Mutating a minibinder against a bacterial NifU domain protein

The target is a bacterial NIF system FeS cluster assembly NifU C-terminal domain-containing protein.

Target sequence: MTQAWDDLPPTREAVESWLDQIRPALVADGGNVELNVVDRDGTVRIALEGACTDCPTRLATLRPGIEEPLREALAGIPAVIAVDS

Starting binder sequence: SSPPARALRQAYYDLFPMLLKQHAENGGRMDVDVDAALEKFRAPAEELGISLDEIRRGLEEVRRKSSFSALSRFGSMVFDKMEEKERERRAQ

A model of the two together, with the target as the first chain:
């Protein structure tokens, strides 16, 4: 059983590298994403910009397009929060 | 969550980076092999009672639109149906 401390928060660089994977498709849709901060507890705070506010809903974009795939790819992220843009 | 729900999520998580890579490499197209992708969803979807026709149509829409929004909407549809079926199973 992996101990709780093995789920260290990701680095800003790891999160940014992951976001770069989605940026070309997001920009092609007329949107963008900016990493604001990775909190000490691993919570990732992002800003969604442009036509992403016109995506079906922020939840439809954030949860299956960013939050769940990001949390599957990187350990130590308790939440992903979209902040205002 | 149940073993088929976890398998359904995994099918989406495997598909997600592959389609983003295709988009980046193929001039913005997600050249989804719908039959191959559908096979990754088949067993867990059948076990949960989720319509394979709906999943196929969703994959076809992702291929047609080749957009982040379409991929995200597909994921939302899959997860919503999965959660609905899990609630029904727990209620019985």
């Amino acid at each position: 059983m992996t101990q709780a401390w093995d789920d260290l928060p990701p680095t800003r660089e790891a999160v940014e590298s992951w976001l770069d994977q989605i940026r070309p498709a997001l920009v092609a849709d007329g949107g963008n994403v900016e990493l604001n901060v990775v909190d000490r507890d691993g919570t990732v705070r992002i800003a969604l910009e442009g036509a992403c506010t016109d995506c079906p809903t922020r939840l439809a974009t954030l949860r299956p397009g960013i939050e769940e795939p990001l949390r599957e790819a990187l350990a130590g992220i308790p939440a992903v929060i979209a902040v205002d843009s | 969550s149940s073993p088929p729900a976890r398998a359904l999520r995994q099918a989406y998580y495997d598909l997600f980076p592959m389609l983003l890579k295709q988009h980046a490499e193929n001039g913005g197209r997600m050249d989804v092999d719908v039959d191959a992708a559908l096979e990754k969803f088949r067993a867990p979807a059948e076990e949960l009672g989720i319509s394979l026709d709906e999943i196929r149509r969703g994959l076809e829409e992702v291929r047609r639109k080749s957009s982040f929004s379409a991929l995200s909407r597909f994921g939302s549809m899959v997860f919503d149906k999965m959660e609905e079926k899990e609630r029904e199973r727990r209620a019985q």

All structures and effects on binding here are computed predictions, with none tested by experiment.

Should the binder take H to S at position 23, F to Y at position 68 and S to K at position 69, predicted recognition of the target deteriorates sharply. In the starting design, the first baseline, binder H23 rests on target A25, binder F68 lies against target I22, A25, L26 and G65, and binder S69 hydrogen bonds to target D29. The mutant cannot be placed reliably. A tyrosine hydroxyl may be costly to bury in that nonpolar patch, though any of the mutations could be responsible.

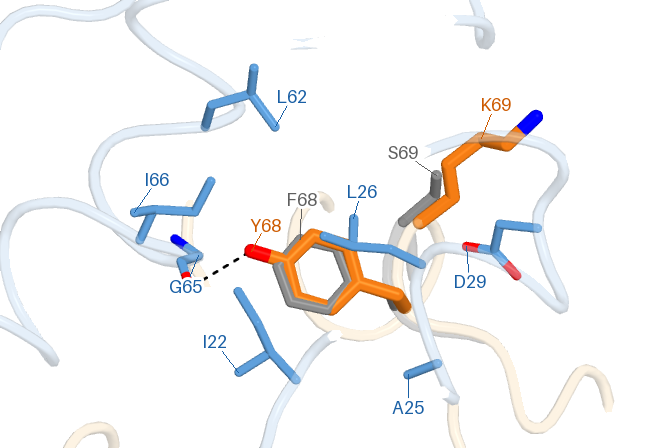
F to Y at position 68 and S to K at position 69 near target I22, L26 and D29, with old side chains gray, new ones orange and target residues blue. Here and below, any dashes link polar atoms that lie close in one sampled model; the text follows the consensus of the predictions, so the two can differ.

Following V to I at position 62, S to M at position 69 and S to A at position 72, the target is predicted to be bound better than by the baseline. On binder helix 4, M69 gives up serine's side-chain hydrogen bond to target D29, keeps the backbone one and reaches target T57. Binder A72 trades a hydrogen bond to the backbone of target A60 for packing against that residue. Nonpolar contact may suit this area, although binder position 62, on helix 3 and without lasting target contact, could contribute indirectly. All three mutations enter the baseline.

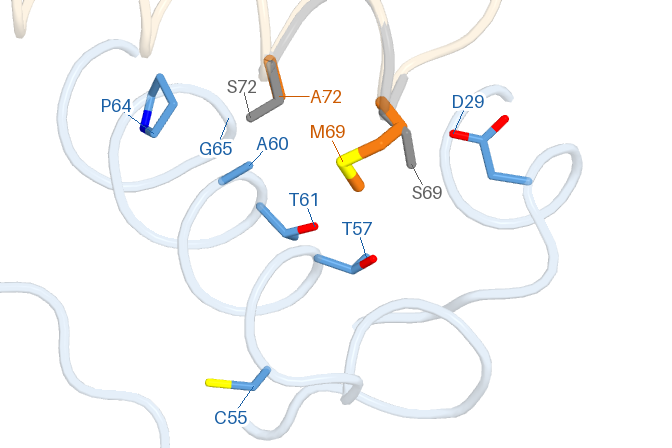
S to M at position 69 and S to A at position 72, beside target D29, T57 and A60.

With Q to Y at position 10 and E to Q at position 83, the modelled interaction is strongly disfavoured. Binder Q10 only grazes target E72 in the baseline, while binder E83 forms a salt bridge with target R63. No dependable binding mode emerges for the mutant. Neutral glutamine cannot preserve the charge pairing, which is one plausible cause.

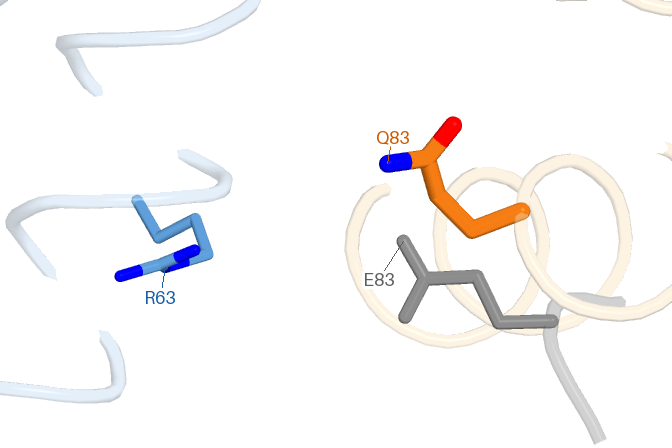
E to Q at position 83, with target R63.

Combining S to A at position 67, A to K at position 72 and F to M at position 79 greatly weakens predicted binding. Beforehand, binder loop residue S67 brushes target D29, binder A72 sits against target A60, and binder F79 covers target P64 and E68. The mutant's placement is uncertain, but a long, charged lysine may fit poorly in alanine's space.

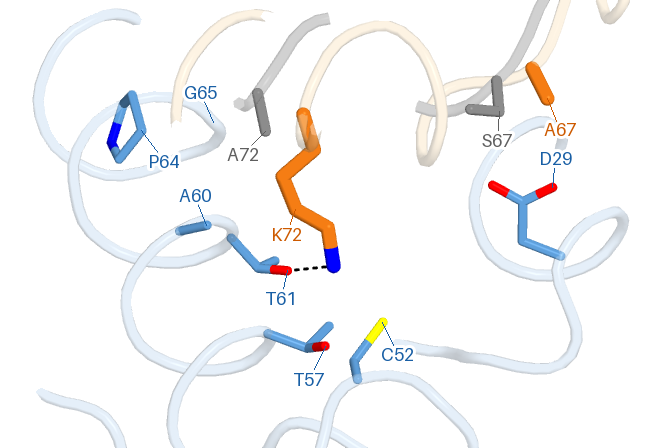
A to K at position 72 and S to A at position 67, near target D29, A60 and T61.

The model says F to Q at position 16 with L to T at position 20 weakens the interface. On binder helix 1, F16 spans target W18, I22, G65 and P69. Glutamine retains P69 and hydrogen bonds to the G65 backbone, but leaves W18 and I22. Binder T20 keeps leucine's contact with target I22 but loses Q21, and the salt bridge from binder E83 to target R63 disappears. The new hydrogen bond apparently cannot repay these losses.

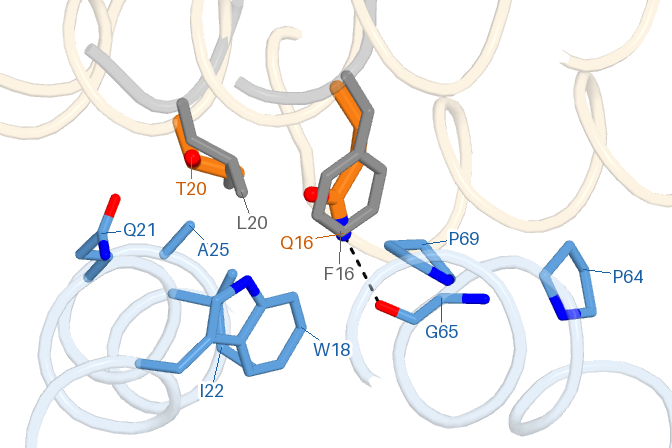
F to Q at position 16 and L to T at position 20, facing target W18, I22, G65 and P69.

Should L to W at position 20 and A to S at position 72 be made, recognition is expected to deteriorate greatly. Binder W20 still meets target I22 but loses Q21, and binder S72 stays on target A60. Although binder H23 gains target P24, binder F16 comes away from target W18 and I22, and binder E83 loses its salt bridge. The bulky indole may be displacing helix 1.

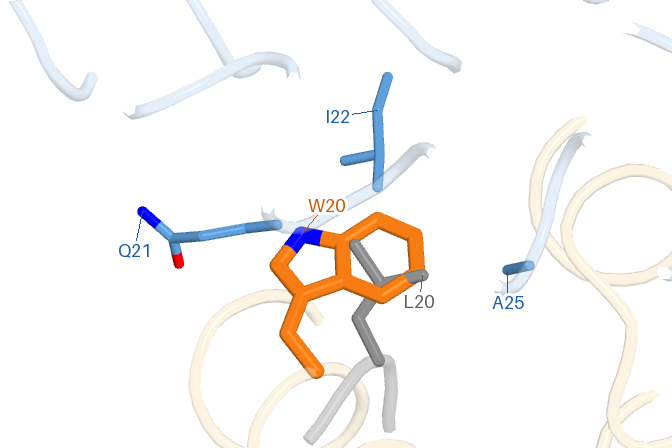
L to W at position 20, alongside target Q21, I22 and A25.

Following Y to I at position 13 and F to R at position 68, predicted binding is far worse than the baseline's. Binder Y13 ordinarily hydrogen bonds to target E68 and lies along target E68 and E72, while binder F68 covers the patch around target I22 and L26. The mutant yields no trustworthy complex. Putting arginine's charge on that hydrophobic surface is a likely liability.

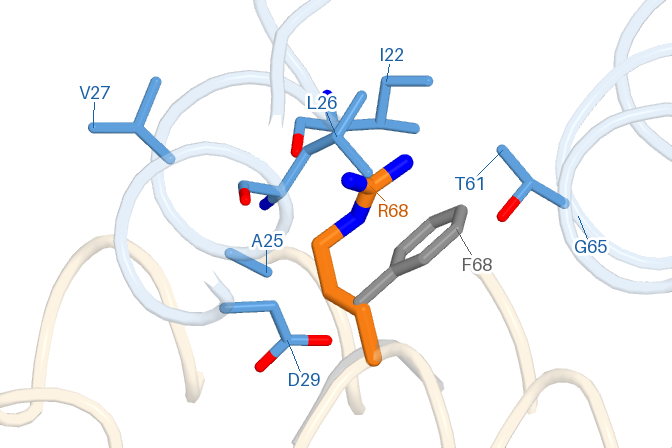
F to R at position 68, overlaid on the baseline's pose near target I22, A25 and L26.

With Y to M at position 12 and L to F at position 20, the computed interaction is heavily disfavoured. In the baseline, binder Y12 hydrogen bonds to the backbone of target P64, and binder L20 touches target Q21 and I22. Methionine lacks tyrosine's hydroxyl, and phenylalanine may crowd leucine's site, but the mutant's docking is too uncertain to confirm either explanation.

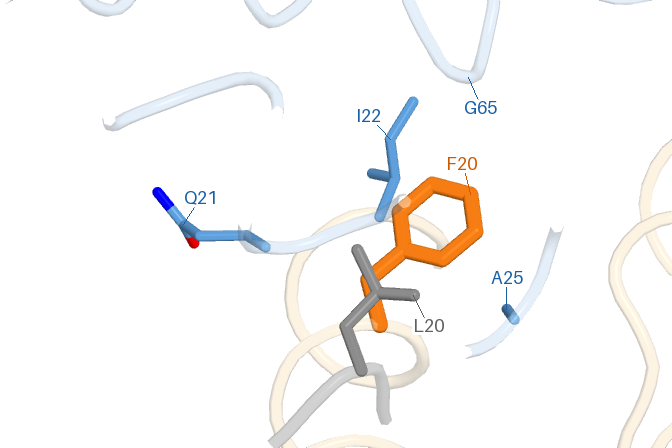
L to F at position 20, near target Q21, I22 and A25.

Making Y to Q at position 12, F to Y at position 16 and E to Q at position 83 severely weakens predicted binding. These binder positions supply the hydrogen bond to target P64, the ring against target W18 and I22, and the salt bridge to target R63. With all of them altered and no credible bound arrangement, the cause stays unresolved.

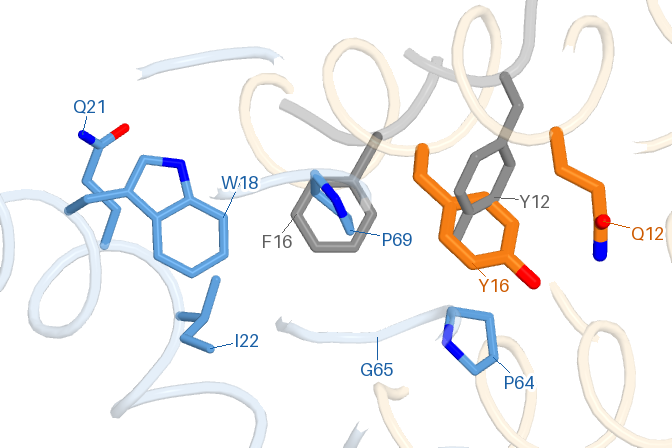
F to Y at position 16 and Y to Q at position 12, with target W18, I22 and P64.

The model says Y to L at position 13 with R to M at position 73 greatly strengthens the interface. Binder L13 forfeits tyrosine's hydrogen bond to target E68, yet still lies against target E68 and E72 and adds P69. Binder M73 settles on target A60, whereas arginine has no consistent partner. Elsewhere, binder Q10 now hydrogen bonds to target E72 and binder F79 reaches target R63, although binder L20 leaves target Q21 and binder D14 approaches the like-charged target E72. Added nonpolar packing may explain the gain, but neither mutation is tested alone. Both join the baseline.

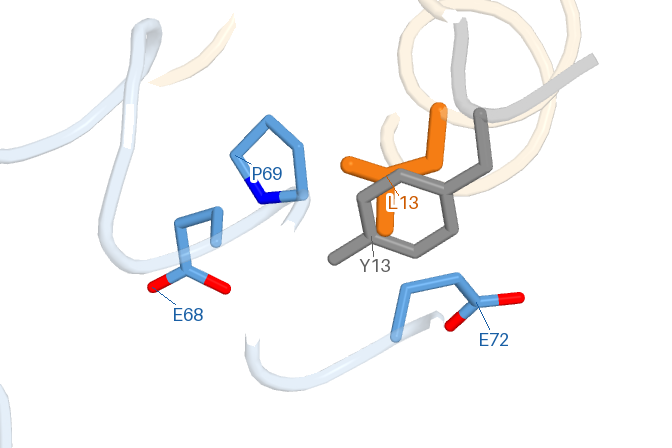
Y to L at position 13, against target E68, P69 and E72.

Should K to R at position 40, M to R at position 69 and A to S at position 72 be made, predicted recognition stays about the same. Binder position 40, on helix 2, has no steady target contact either way. Binder R69 keeps the backbone hydrogen bond to target D29 and swaps packing on target T57 for a hydrogen bond, perhaps an even trade. Binder S72 meets target A60 as alanine does. The mutations are not carried forward.

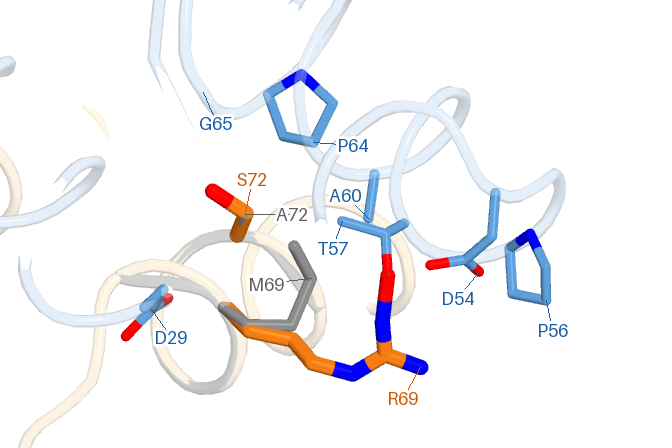
M to R at position 69 and A to S at position 72, beside target D29, T57 and A60.

Following Y to K at position 12, L to M at position 20 and F to Y at position 79, the target is expected to be bound far less well. Binder K12 abandons target P64 for a salt bridge with target E68, and binder M20 adds target A25 to I22. Binder Y79 merely skims target E68, where phenylalanine covers R63, P64 and E68, and binder E83 loses its salt bridge. The losses around target R63 and P64 seem to outweigh the additions.

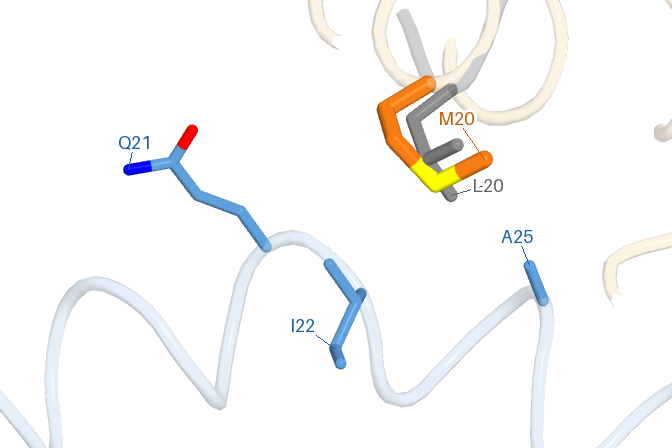
L to M at position 20, with target Q21, I22 and A25.

With Y to N at position 12, F to W at position 68 and A to L at position 72, the modelled interaction is strongly disfavoured. The mutant finds no convincing position on the target. Asparagine may be too short to reach target P64 as binder Y12 does, while enlarging both binder F68 and A72 could overcrowd the surface around target L26, A60 and T61.

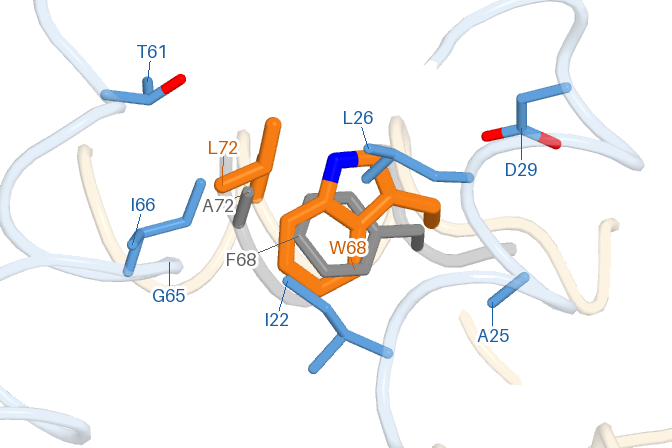
F to W at position 68 and A to L at position 72, near target I22, L26 and T61.

Combining F to W at position 16, A to L at position 72 and F to M at position 79 weakens predicted binding. Binder W16 holds target W18, I22 and P69 but loses G65, and binder M79 keeps phenylalanine's partners. Binder L72 extends beyond target A60 to T61 and G65, both of which binder F68 loses. Leucine may therefore be competing with the neighbouring ring for the same surface.

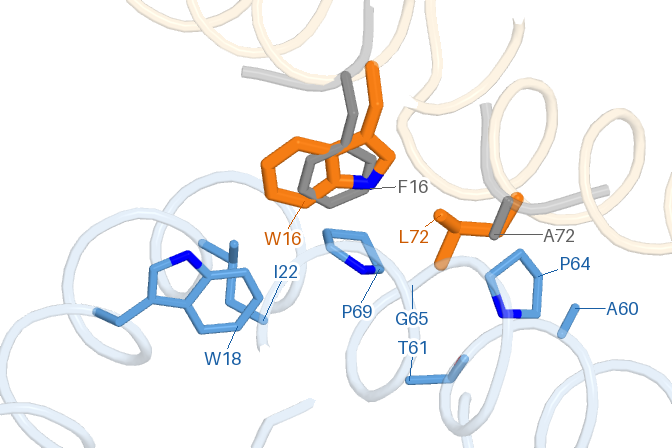
F to W at position 16 and A to L at position 72, among target W18, I22, A60, T61 and G65.

The model says F to L at position 16, F to N at position 68 and A to E at position 72 together weaken the interface greatly. Both binder rings that meet target I22 are removed, and a carboxylate replaces the methyl beside target A60. No reliable complex results, so lost hydrophobic cover and a poorly accommodated charge remain conjectures.

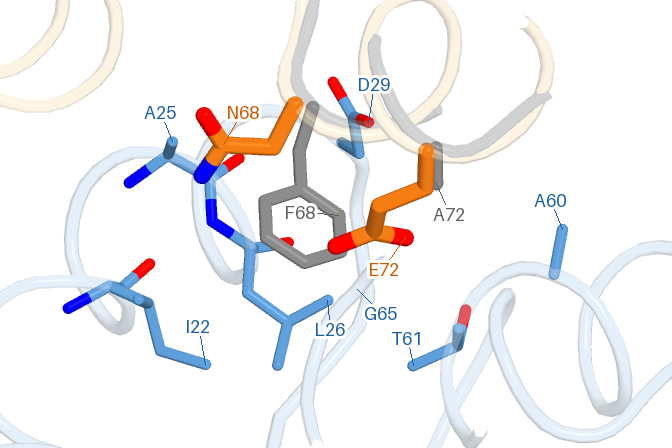
F to N at position 68 and A to E at position 72, overlaid on the baseline's pose near target I22, L26 and A60.

Should Y to W at position 12, M to L at position 69 and A to S at position 72 be made, recognition is predicted to deteriorate. Binder W12 preserves the hydrogen bond and packing with target P64, and binder L69 keeps target D29 and T57. Binder S72 only brushes target A60 and nearby residues, where alanine packs against A60. Since that serine also appears in a mutant that matches the baseline, the contacts do not clearly explain the decline.

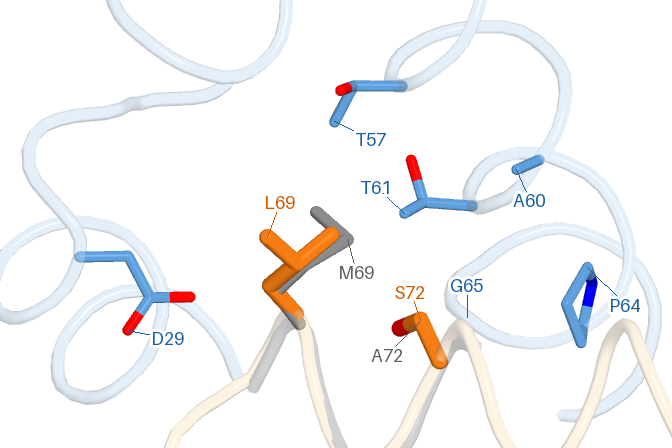
M to L at position 69 and A to S at position 72, with target D29, T57 and A60.

The best design carries Y to L at position 13, V to I at position 62, S to M at position 69, S to A at position 72 and R to M at position 73. It is predicted to bind far better than the starting design, through a confidently modelled interface.

Final binder sequence: SSPPARALRQAYLDLFPMLLKQHAENGGRMDVDVDAALEKFRAPAEELGISLDEIRRGLEEIRRKSSFMALAMFGSMVFDKMEEKERERRAQ

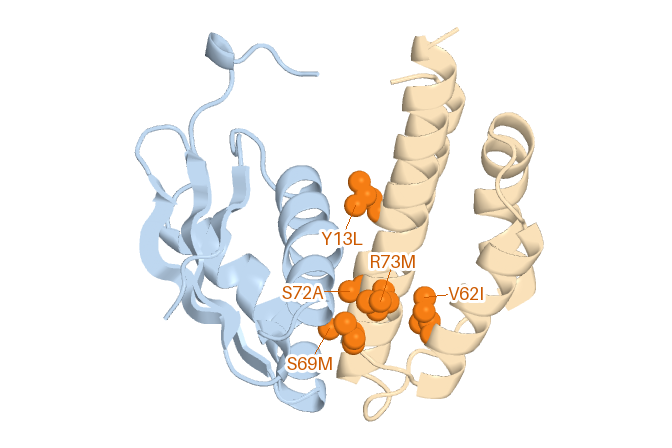
The final complex, with the target pale blue, the binder pale orange and side chains that differ from the start as orange spheres.

The predictions favour a hydrophobic face built from binder helices 1 and 4. At its centre, binder F16 covers target W18, I22, G65 and P69, and binder F68 covers target I22, A25, L26, T61 and G65. Around them, the preferred binder residues are L13 on target P69, L20 on target I22, F79 across target R63, P64 and E68, and a small A72 with M73 on target A60. Binder position 69 bonds to target D29 through its backbone and appears to accept a long side chain, methionine or arginine, reaching target T57.

The favoured design also has polar anchors. Binder Y12 hydrogen bonds to the backbone of target P64 and binder Q10 to target E72, while binder R9 and E83 form salt bridges with target E68 and R63 respectively.

The predictions argue against replacing the binder's phenylalanines at positions 16, 68 and 79 or its Y12, putting aromatics at position 20, putting large or charged residues at position 72, and neutralising E83. Every mutant combines mutations, so these preferences at single positions remain inferences.